Q: What is the starting design, and how does it sit on its target, an SgcJ/EcaC family oxidoreductase from Pseudomonadota?

Target: MKRRVLAALPAGCWLAAVTVSPAAAQSDAVAEKAIRDALSRWTADFNARDSTRICDLFAPDLRYDFRGSPERDYNAMCNLLRQALSDRSRKFTYSFDIKEIIVSGDIAIVRLVWTSRVTQEGSSQAAETKEPGLDVFRLQPDGKWRIAHYMAYEAP

Starting binder: MTVEQVKQKLKEYKKNGVKKPLGEYSSEVQKLFKTLESLIKEYEAKKKKLQKLEKTAPGSKAYKKADGDALLVEMMVYQTANKLELQIEKENQ

Predicted starting complex, target first:
């Protein structure tokens, strides 16, 4: 009976089914440049308080962790960013320092330090915070690199 | 660490001091402490508004705004708490 052999698909199919996404392989240099450009553009938009594309750095399926807070997603990130850019009592700015970029196909790991500054309206006081972290970028179907995961914390 | 845990730590510092009474620390510590108390109060107000909207209008534009507002202040609480702890540690040496 051939039916037992054909019906035994489940286990064998799983072992053989690792397929590489056809959206794959930009050269590492091209991917690295695209990622550096994405971070630079986002930072310029953030610092200019331009919210038009501020969520576009992040993948729709974003999951991220920041210190001991509950895991958060794309909607939480977008909500935070929109309020940071519309806050009339405070000015926020960012800069970044990339430590390394490791590209492997349609995934890239970026180790970096973000520096945030916050200044209260009507105050000369500015507070600066270093935020070391790790970003996982993925090449998206539209050809853009977006952050799909990250972890970060406030450095001393 | 949560905002509530930060709040409890500030209450302990006010009541019992750290290595010495809170008033014996520098003006920088005093300023950070006052700033942190203000941020915690702001967070609690924004969290209360968010909790109401979570029940009455989940997923709405108003809910999303309140969520972002609360998240923003929460970040500032943690940043300020970290600076306070570092400054206290520096002055205890």
């Amino acid at each position: 009976m051939k039916r037992r052999v054909l019906a035994a698909l489940p286990a064998g199919c799983w072992l053989a089914a690792v397929t590489v996404s056809p959206a794959a392989a930009q050269s590492d240099a091209v991917a690295e440049k695209a990622i550096r450009d994405a971070l630079s553009r986002w930072t310029a938009d953030f610092n200019a308080r331009d919210s038009t594309r501020i969520c576009d750095l992040f993948a729709p399926d974003l999951r991220y962790d920041f210190r001991g807070s509950p895991e958060r997603d794309y909607n939480a990130m977008c909500n935070l960013l929109r309020q940071a850019l519309s806050d009339r009592s405070r000015k926020f700015t960012y800069s970044f320092d990339i430590k390394e970029i490791i590209v492997s196909g349609d995934i890239a790991i970026v180790r970096l330090v973000w520096t945030s500054r916050v200044t209260q309206e009507g105050s000369s006081q500015a507070a600066e915070t270093k935020e070391p972290g790790l970003d996982v970028f993925r090449l998206q179907p539209d050809g853009k690199w977006r952050i799909a995961h990250y972890m970060a914390y406030e450095a001393p | 660490m949560t905002v509530e845990q930060v709040k409890q730590k500030l209450k302990e510092y006010k009541k019992n001091g750290v290595k010495k009474p809170l008033g014996e620390y520098s003006s920088e510590v005093q300023k950070l402490f006052k700033t942190l108390e203000s941020l915690i109060k702001e967070y609690e107000a924004k969290k209360k508004k968010l909790q109401k909207l979570e029940k009455t209008a989940p997923g709405s534009k108003a809910y999303k705004k309140a969520d972002g507002d609360a998240l923003l202040v929460e970040m500032m609480v943690y940043q300020t708490a970290n600076k306070l702890e570092l400054q206290i540690e520096k002055e205890n040496q």

A: All structures and binding effects here are computed, not measured. The 93-residue minibinder lays its third helix across target helix, strand and loop residues. Its Leu71 and Leu72 meet target Leu80, and its Met76 meets target Phe92. Binder Glu42 and Glu74 form salt bridges with target Arg90 and Arg72, respectively.

Q: The first trial changes binder Lys64 to Ile, Lys65 to Arg, Leu72 to Asn and Leu86 to Phe. How does that affect affinity?

A: It probably lowers it sharply, and no reliable pose emerges. Leu72 lies against target Leu80, Ala84, Asp87 and Phe92, a mostly oily patch that may suit polar Asn poorly, though any of the changes could be responsible.

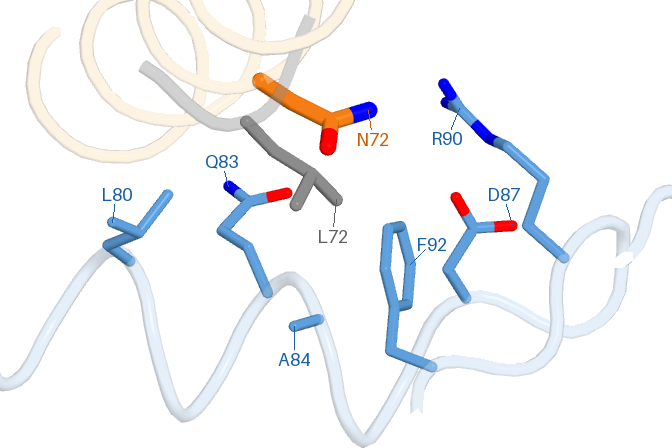
Binder Leu72 to Asn near target Leu80, Ala84 and Phe92, with the old side chain gray, the new one orange and target residues blue. Dashes in these pictures mark polar contacts in a single prediction; only those that persist from model to model count as bonds in the text.

Q: True or false: Met1 to Val, Lys64 to Pro, Met75 to Phe and Asn82 to Lys would outperform the incumbent, the best design so far.

A: False, the variant is predicted to fall far behind, with no dependable pose. The original residues only graze the target, so their contacts explain little. Proline may disrupt the third helix.

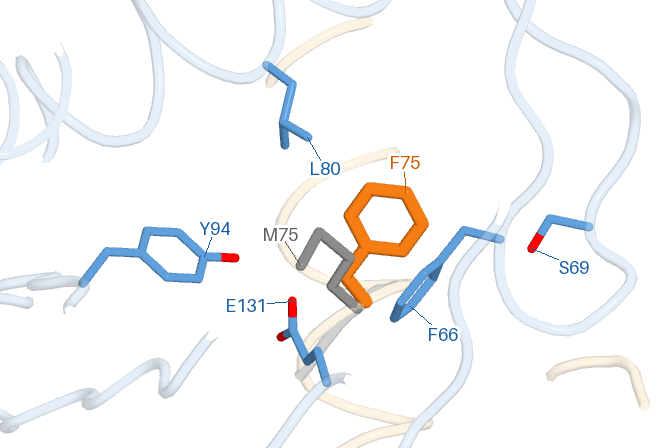
Binder Met75 to Phe near target Phe66, Leu80 and Tyr94.

Q: Does Lys83 to Leu make the association less stable?

A: Yes, much less in the prediction, which leaves the placement uncertain. Lys83 hydrogen-bonds to target Thr129 and the backbone of target Glu128. Leucine's side chain can do neither, which likely explains the loss.

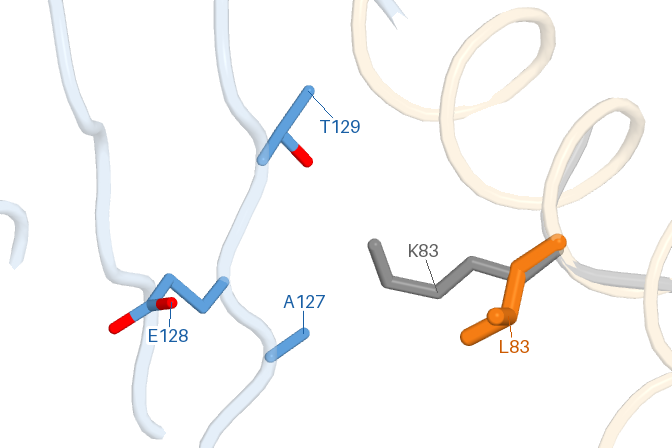
Binder Lys83 to Leu, laid onto the earlier pose, beside target Glu128 and Thr129.

Q: What do Leu72 to Val and Tyr78 to Ile do to affinity?

A: They probably reduce it greatly, and no convincing pose remains. Valine may be too short for the patch around target Phe92, while Ile replaces a ring resting on target Arg67. Both also favor helices less than leucine does.

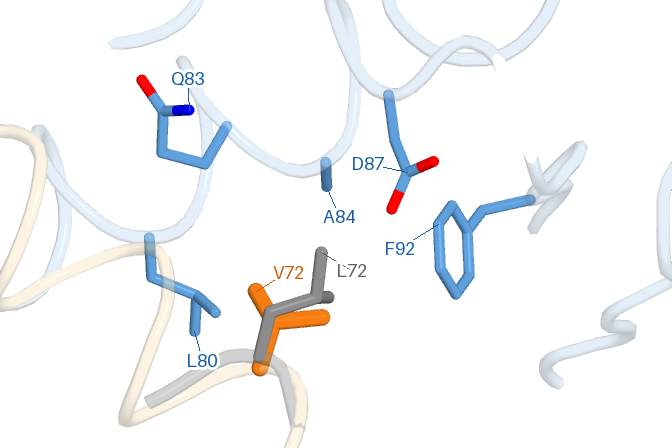
Binder Leu72 to Val, laid onto the earlier pose, near target Leu80 and Phe92.

Q: True or false: Lys65 to Pro, Leu71 to Trp, Met75 to Trp and Leu86 to Arg would beat the incumbent.

A: False, predicted binding is far weaker, without a settled pose. Proline replaces a helical residue lying against target Gln83, and the bulky indoles may crowd the area around target Leu80.

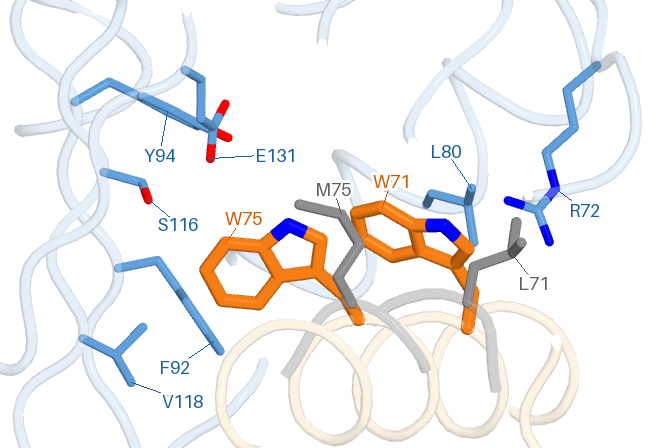
Binder Met75 to Trp and Leu71 to Trp near target Arg72, Leu80 and Tyr94.

Q: Do Leu71 to Glu and Tyr78 to Trp destabilize the association?

A: Yes, severely in the model, and no pose is trustworthy. Leu71 nestles against target Arg72, Ala76 and Leu80. Burying a charge there could be costly despite the nearby arginine, but Trp78 may contribute too.

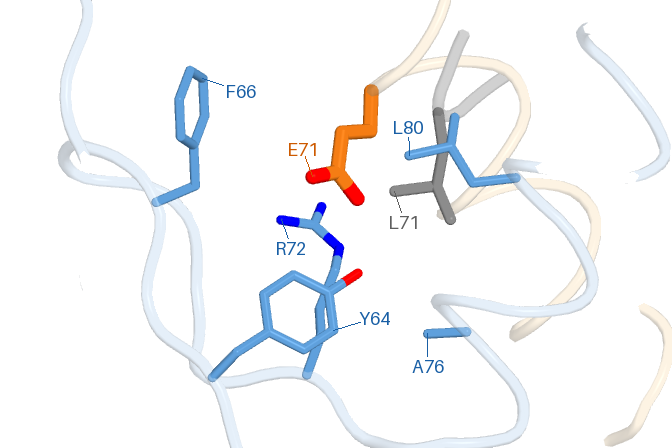
Binder Leu71 to Glu near target Arg72, Ala76 and Leu80.

Q: How do Lys64 to Gln and Met76 to Leu alter affinity?

A: They probably raise it greatly, making this the incumbent. Leu76 keeps methionine's contacts with target Arg90 and Phe92 and adds Val118, suggesting a snugger hydrophobic fit. Gln64 only brushes target Asn79 and Arg82, but may share the credit.

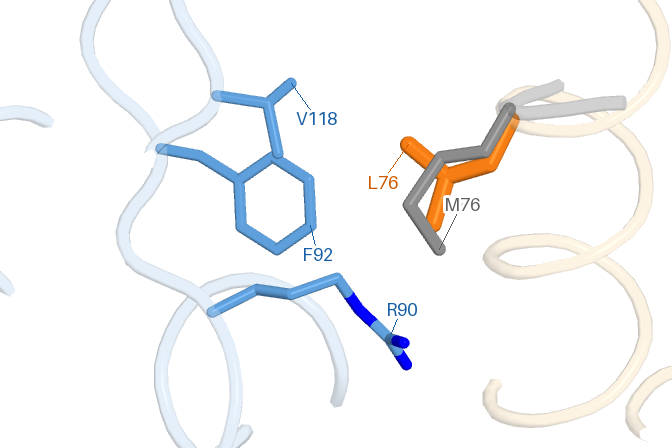
Binder Met76 to Leu beside target Arg90, Phe92 and Val118.

Q: True or false: Gly68 to Val would improve on the incumbent.

A: False, it is predicted to do far worse, with no credible pose. Gly68 just skims target Asn79, Leu80 and Gln83, where the helices may approach too closely for a branched side chain.

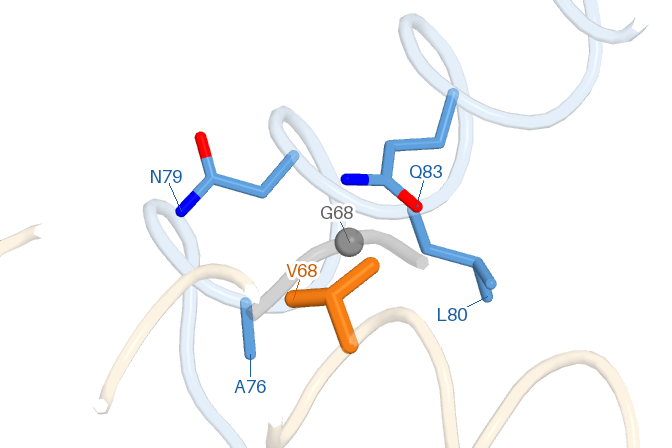
Binder Gly68 to Val facing target Asn79, Leu80 and Gln83.

Q: Does Asp67 to Glu loosen the association?

A: No, it is predicted to become more stable, and this becomes the incumbent. The longer acid keeps the hydrogen bond to target Asn79. Binder Gln64 now rests on that residue too, and binder Gln79 hydrogen-bonds to target Ser116, suggesting a small resettling.

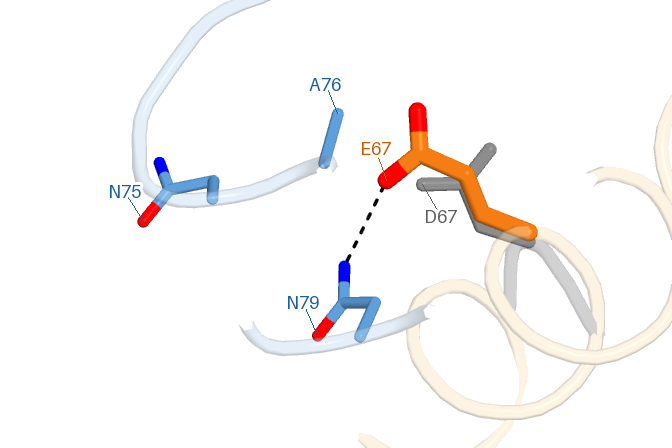
Binder Asp67 to Glu near target Ala76 and Asn79.

Q: What happens to affinity with Glu42 to Ile and Asn82 to Glu?

A: It probably drops steeply, and the pose becomes unreliable. Ile cannot form the salt bridge with target Arg90. In the incumbent, Asn82 bonds to the backbone of target Ala155 and touches target Glu154, which could repel another acid.

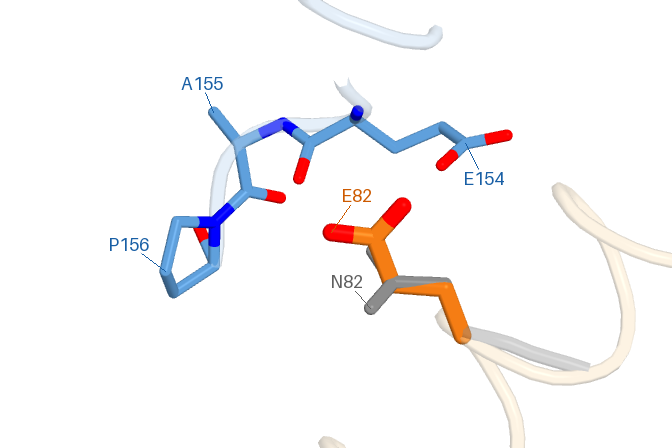
Binder Asn82 to Glu, laid onto the earlier pose, beside target Glu154 and Ala155.

Q: True or false: Leu71 to Tyr would bind better than the incumbent.

A: False, it is expected to bind worse. Tyrosine keeps leucine's contacts and adds a hydrogen bond to target Tyr64, while binder Met75 gains target Phe66. However, binder Gln64, Gln79 and Asn82 lose contacts with target Asn79, Glu131 and Glu154, respectively. The ring may nudge the helix out of place.

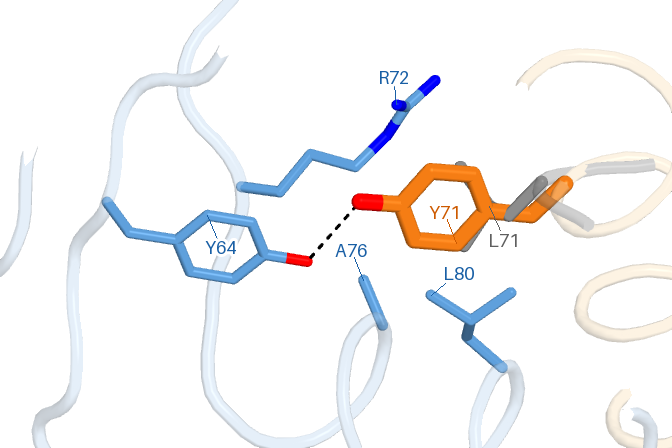
Binder Leu71 to Tyr near target Tyr64, Arg72 and Leu80.

Q: Do Glu67 to Lys, Asp69 to Glu, Leu76 to Glu and Tyr78 to Phe make the association less stable?

A: Yes, predicted stability falls, and the binder sits differently. Lys67 trades target Asn79 for a salt bridge with target Glu100, and Phe78 moves to target Met151 and Tyr153. Glu69 and Glu76 find no lasting partners, so their former holds on target Gln83 and Phe92 are gone.

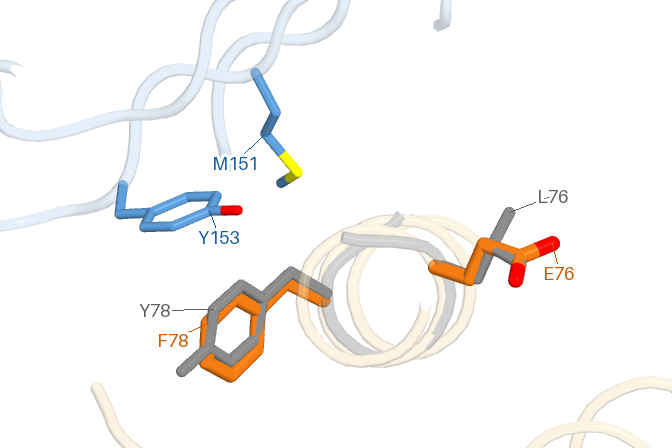
Binder Tyr78 to Phe and Leu76 to Glu, with the old binder laid onto the new pose, and target Met151 and Tyr153.

Q: How do Glu67 to Asp, Met75 to Arg, Tyr78 to Ala and Leu86 to Tyr affect affinity?

A: They probably raise it, and all carry forward in the new incumbent. Asp67 still bonds to target Asn79, Arg75 lies against target Phe66, and Tyr86 keeps the contact with target Pro156. Ala78 gives up target Arg67, which now hydrogen-bonds to binder Asn82, perhaps because removing the ring makes room.

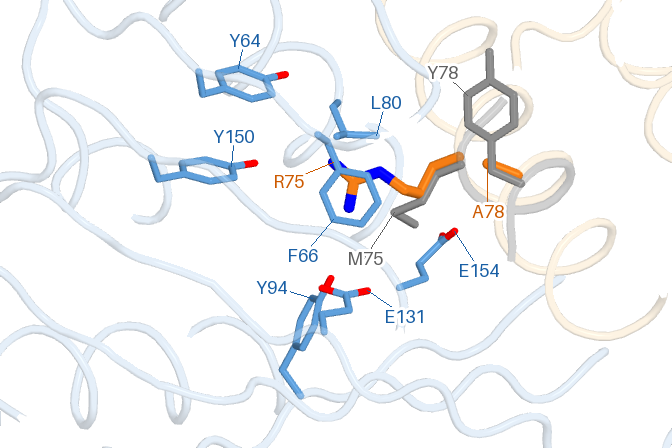
Binder Met75 to Arg and Tyr78 to Ala near target Phe66, Tyr94 and Glu154.

Q: True or false: Leu72 to Ala, Glu74 to Asp, Arg75 to Asn and Ala78 to Val would surpass the incumbent.

A: False, predicted binding is much poorer, with no well-defined pose. The shortened side chains may no longer reach target Phe92, Arg72 and Phe66, respectively, though their effects cannot be separated.

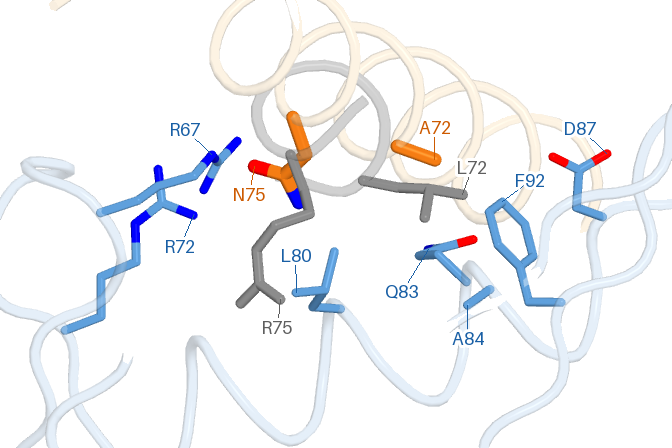
Binder Arg75 to Asn and Leu72 to Ala near target Arg67, Leu80 and Phe92.

Q: Does Arg75 to Met weaken the association?

A: No, computed stability is about the same, so the incumbent stays. Methionine loses target Phe66 and merely grazes target Tyr94. This suggests that the earlier gain owes more to arginine's companion changes.

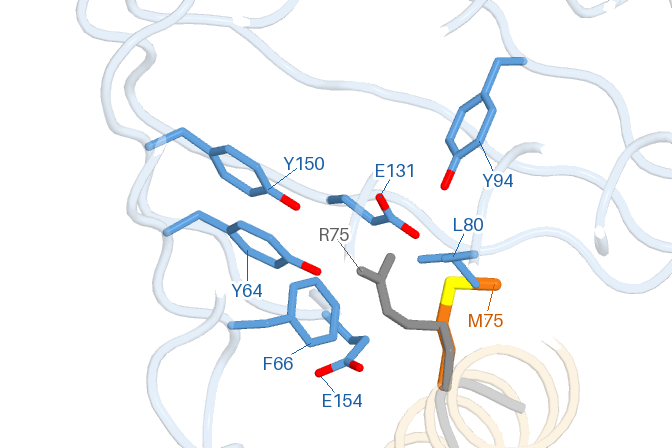
Binder Arg75 to Met near target Phe66 and Tyr94.

Q: How does affinity respond to Met1 to Gly and Glu42 to Gly?

A: It probably falls a long way. The salt bridge to target Arg90 disappears, and binder Leu76 loses target Phe92. Met1 hardly touches the target, so position 42 is the likelier cause, and glycine could also loosen the second helix.

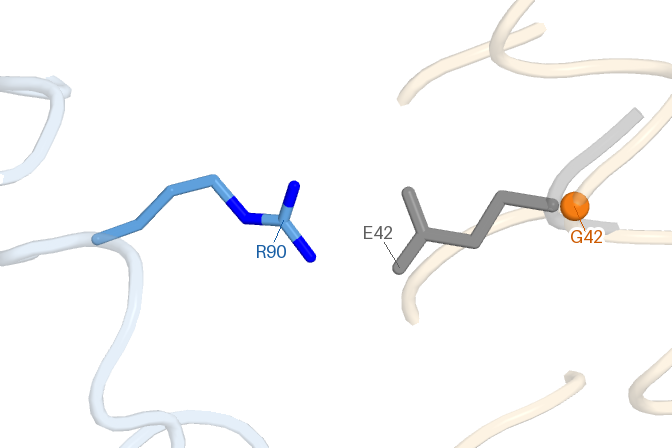
Binder Glu42 to Gly beside target Arg90.

Q: True or false: Arg75 to Tyr would outperform the incumbent.

A: False, the two are predicted to roughly tie, and Arg75 stays. Tyrosine keeps target Phe66 and hydrogen-bonds to target Tyr94, Ser116 and Glu131. The contacts do not explain why this brings no gain.

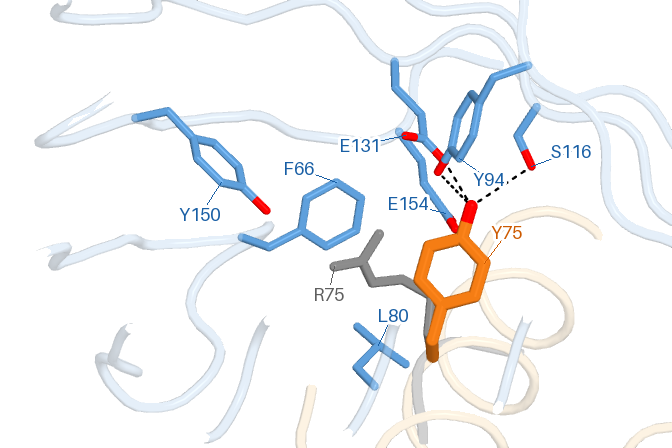
Binder Arg75 to Tyr near target Phe66, Tyr94, Ser116 and Glu131.

Q: Which design is best overall?

A: The one carrying Gln64, Arg75, Leu76, Ala78 and Tyr86, predicted to bind far better than the start, with a confidently modelled interface.

Final binder: MTVEQVKQKLKEYKKNGVKKPLGEYSSEVQKLFKTLESLIKEYEAKKKKLQKLEKTAPGSKAYQKADGDALLVERLVAQTANKLEYQIEKENQ

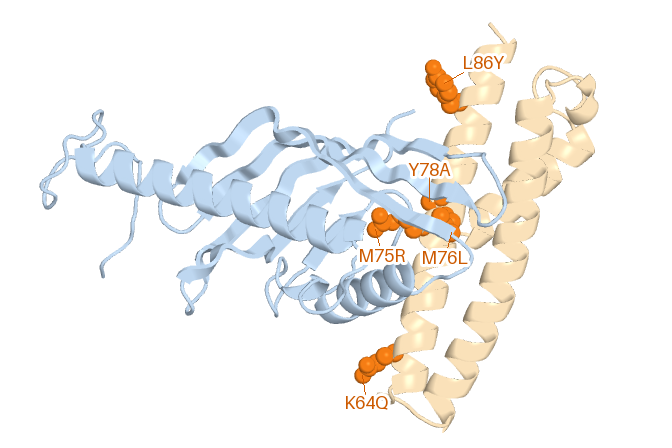
The final complex, target pale blue and binder pale orange, with side chains that differ from the start as orange spheres.

Q: What does this target want from a binder?

A: The predictions favor leucines at binder positions 71, 72 and 76 against the surface around target Leu80 and Phe92, with glycine at 68 leaving room for close approach. Around these, they favor Lys83 for target Glu128 and Thr129, Glu42 for target Arg90, and Asp or Glu at 67 for target Asn79. Binder Asp69, Glu74, Gln79 and Asn82 supply further polar contacts, though none is tested alone. Position 75 accepts Met, Arg or Tyr.

They disfavor extra bulk at 68 or 71 and losing the hydrogen bonds at 83. Less certainly, since these come with other changes, they disfavor prolines in the third helix, acids at 71 or 76, smaller residues at 72 and removing the charge at 42.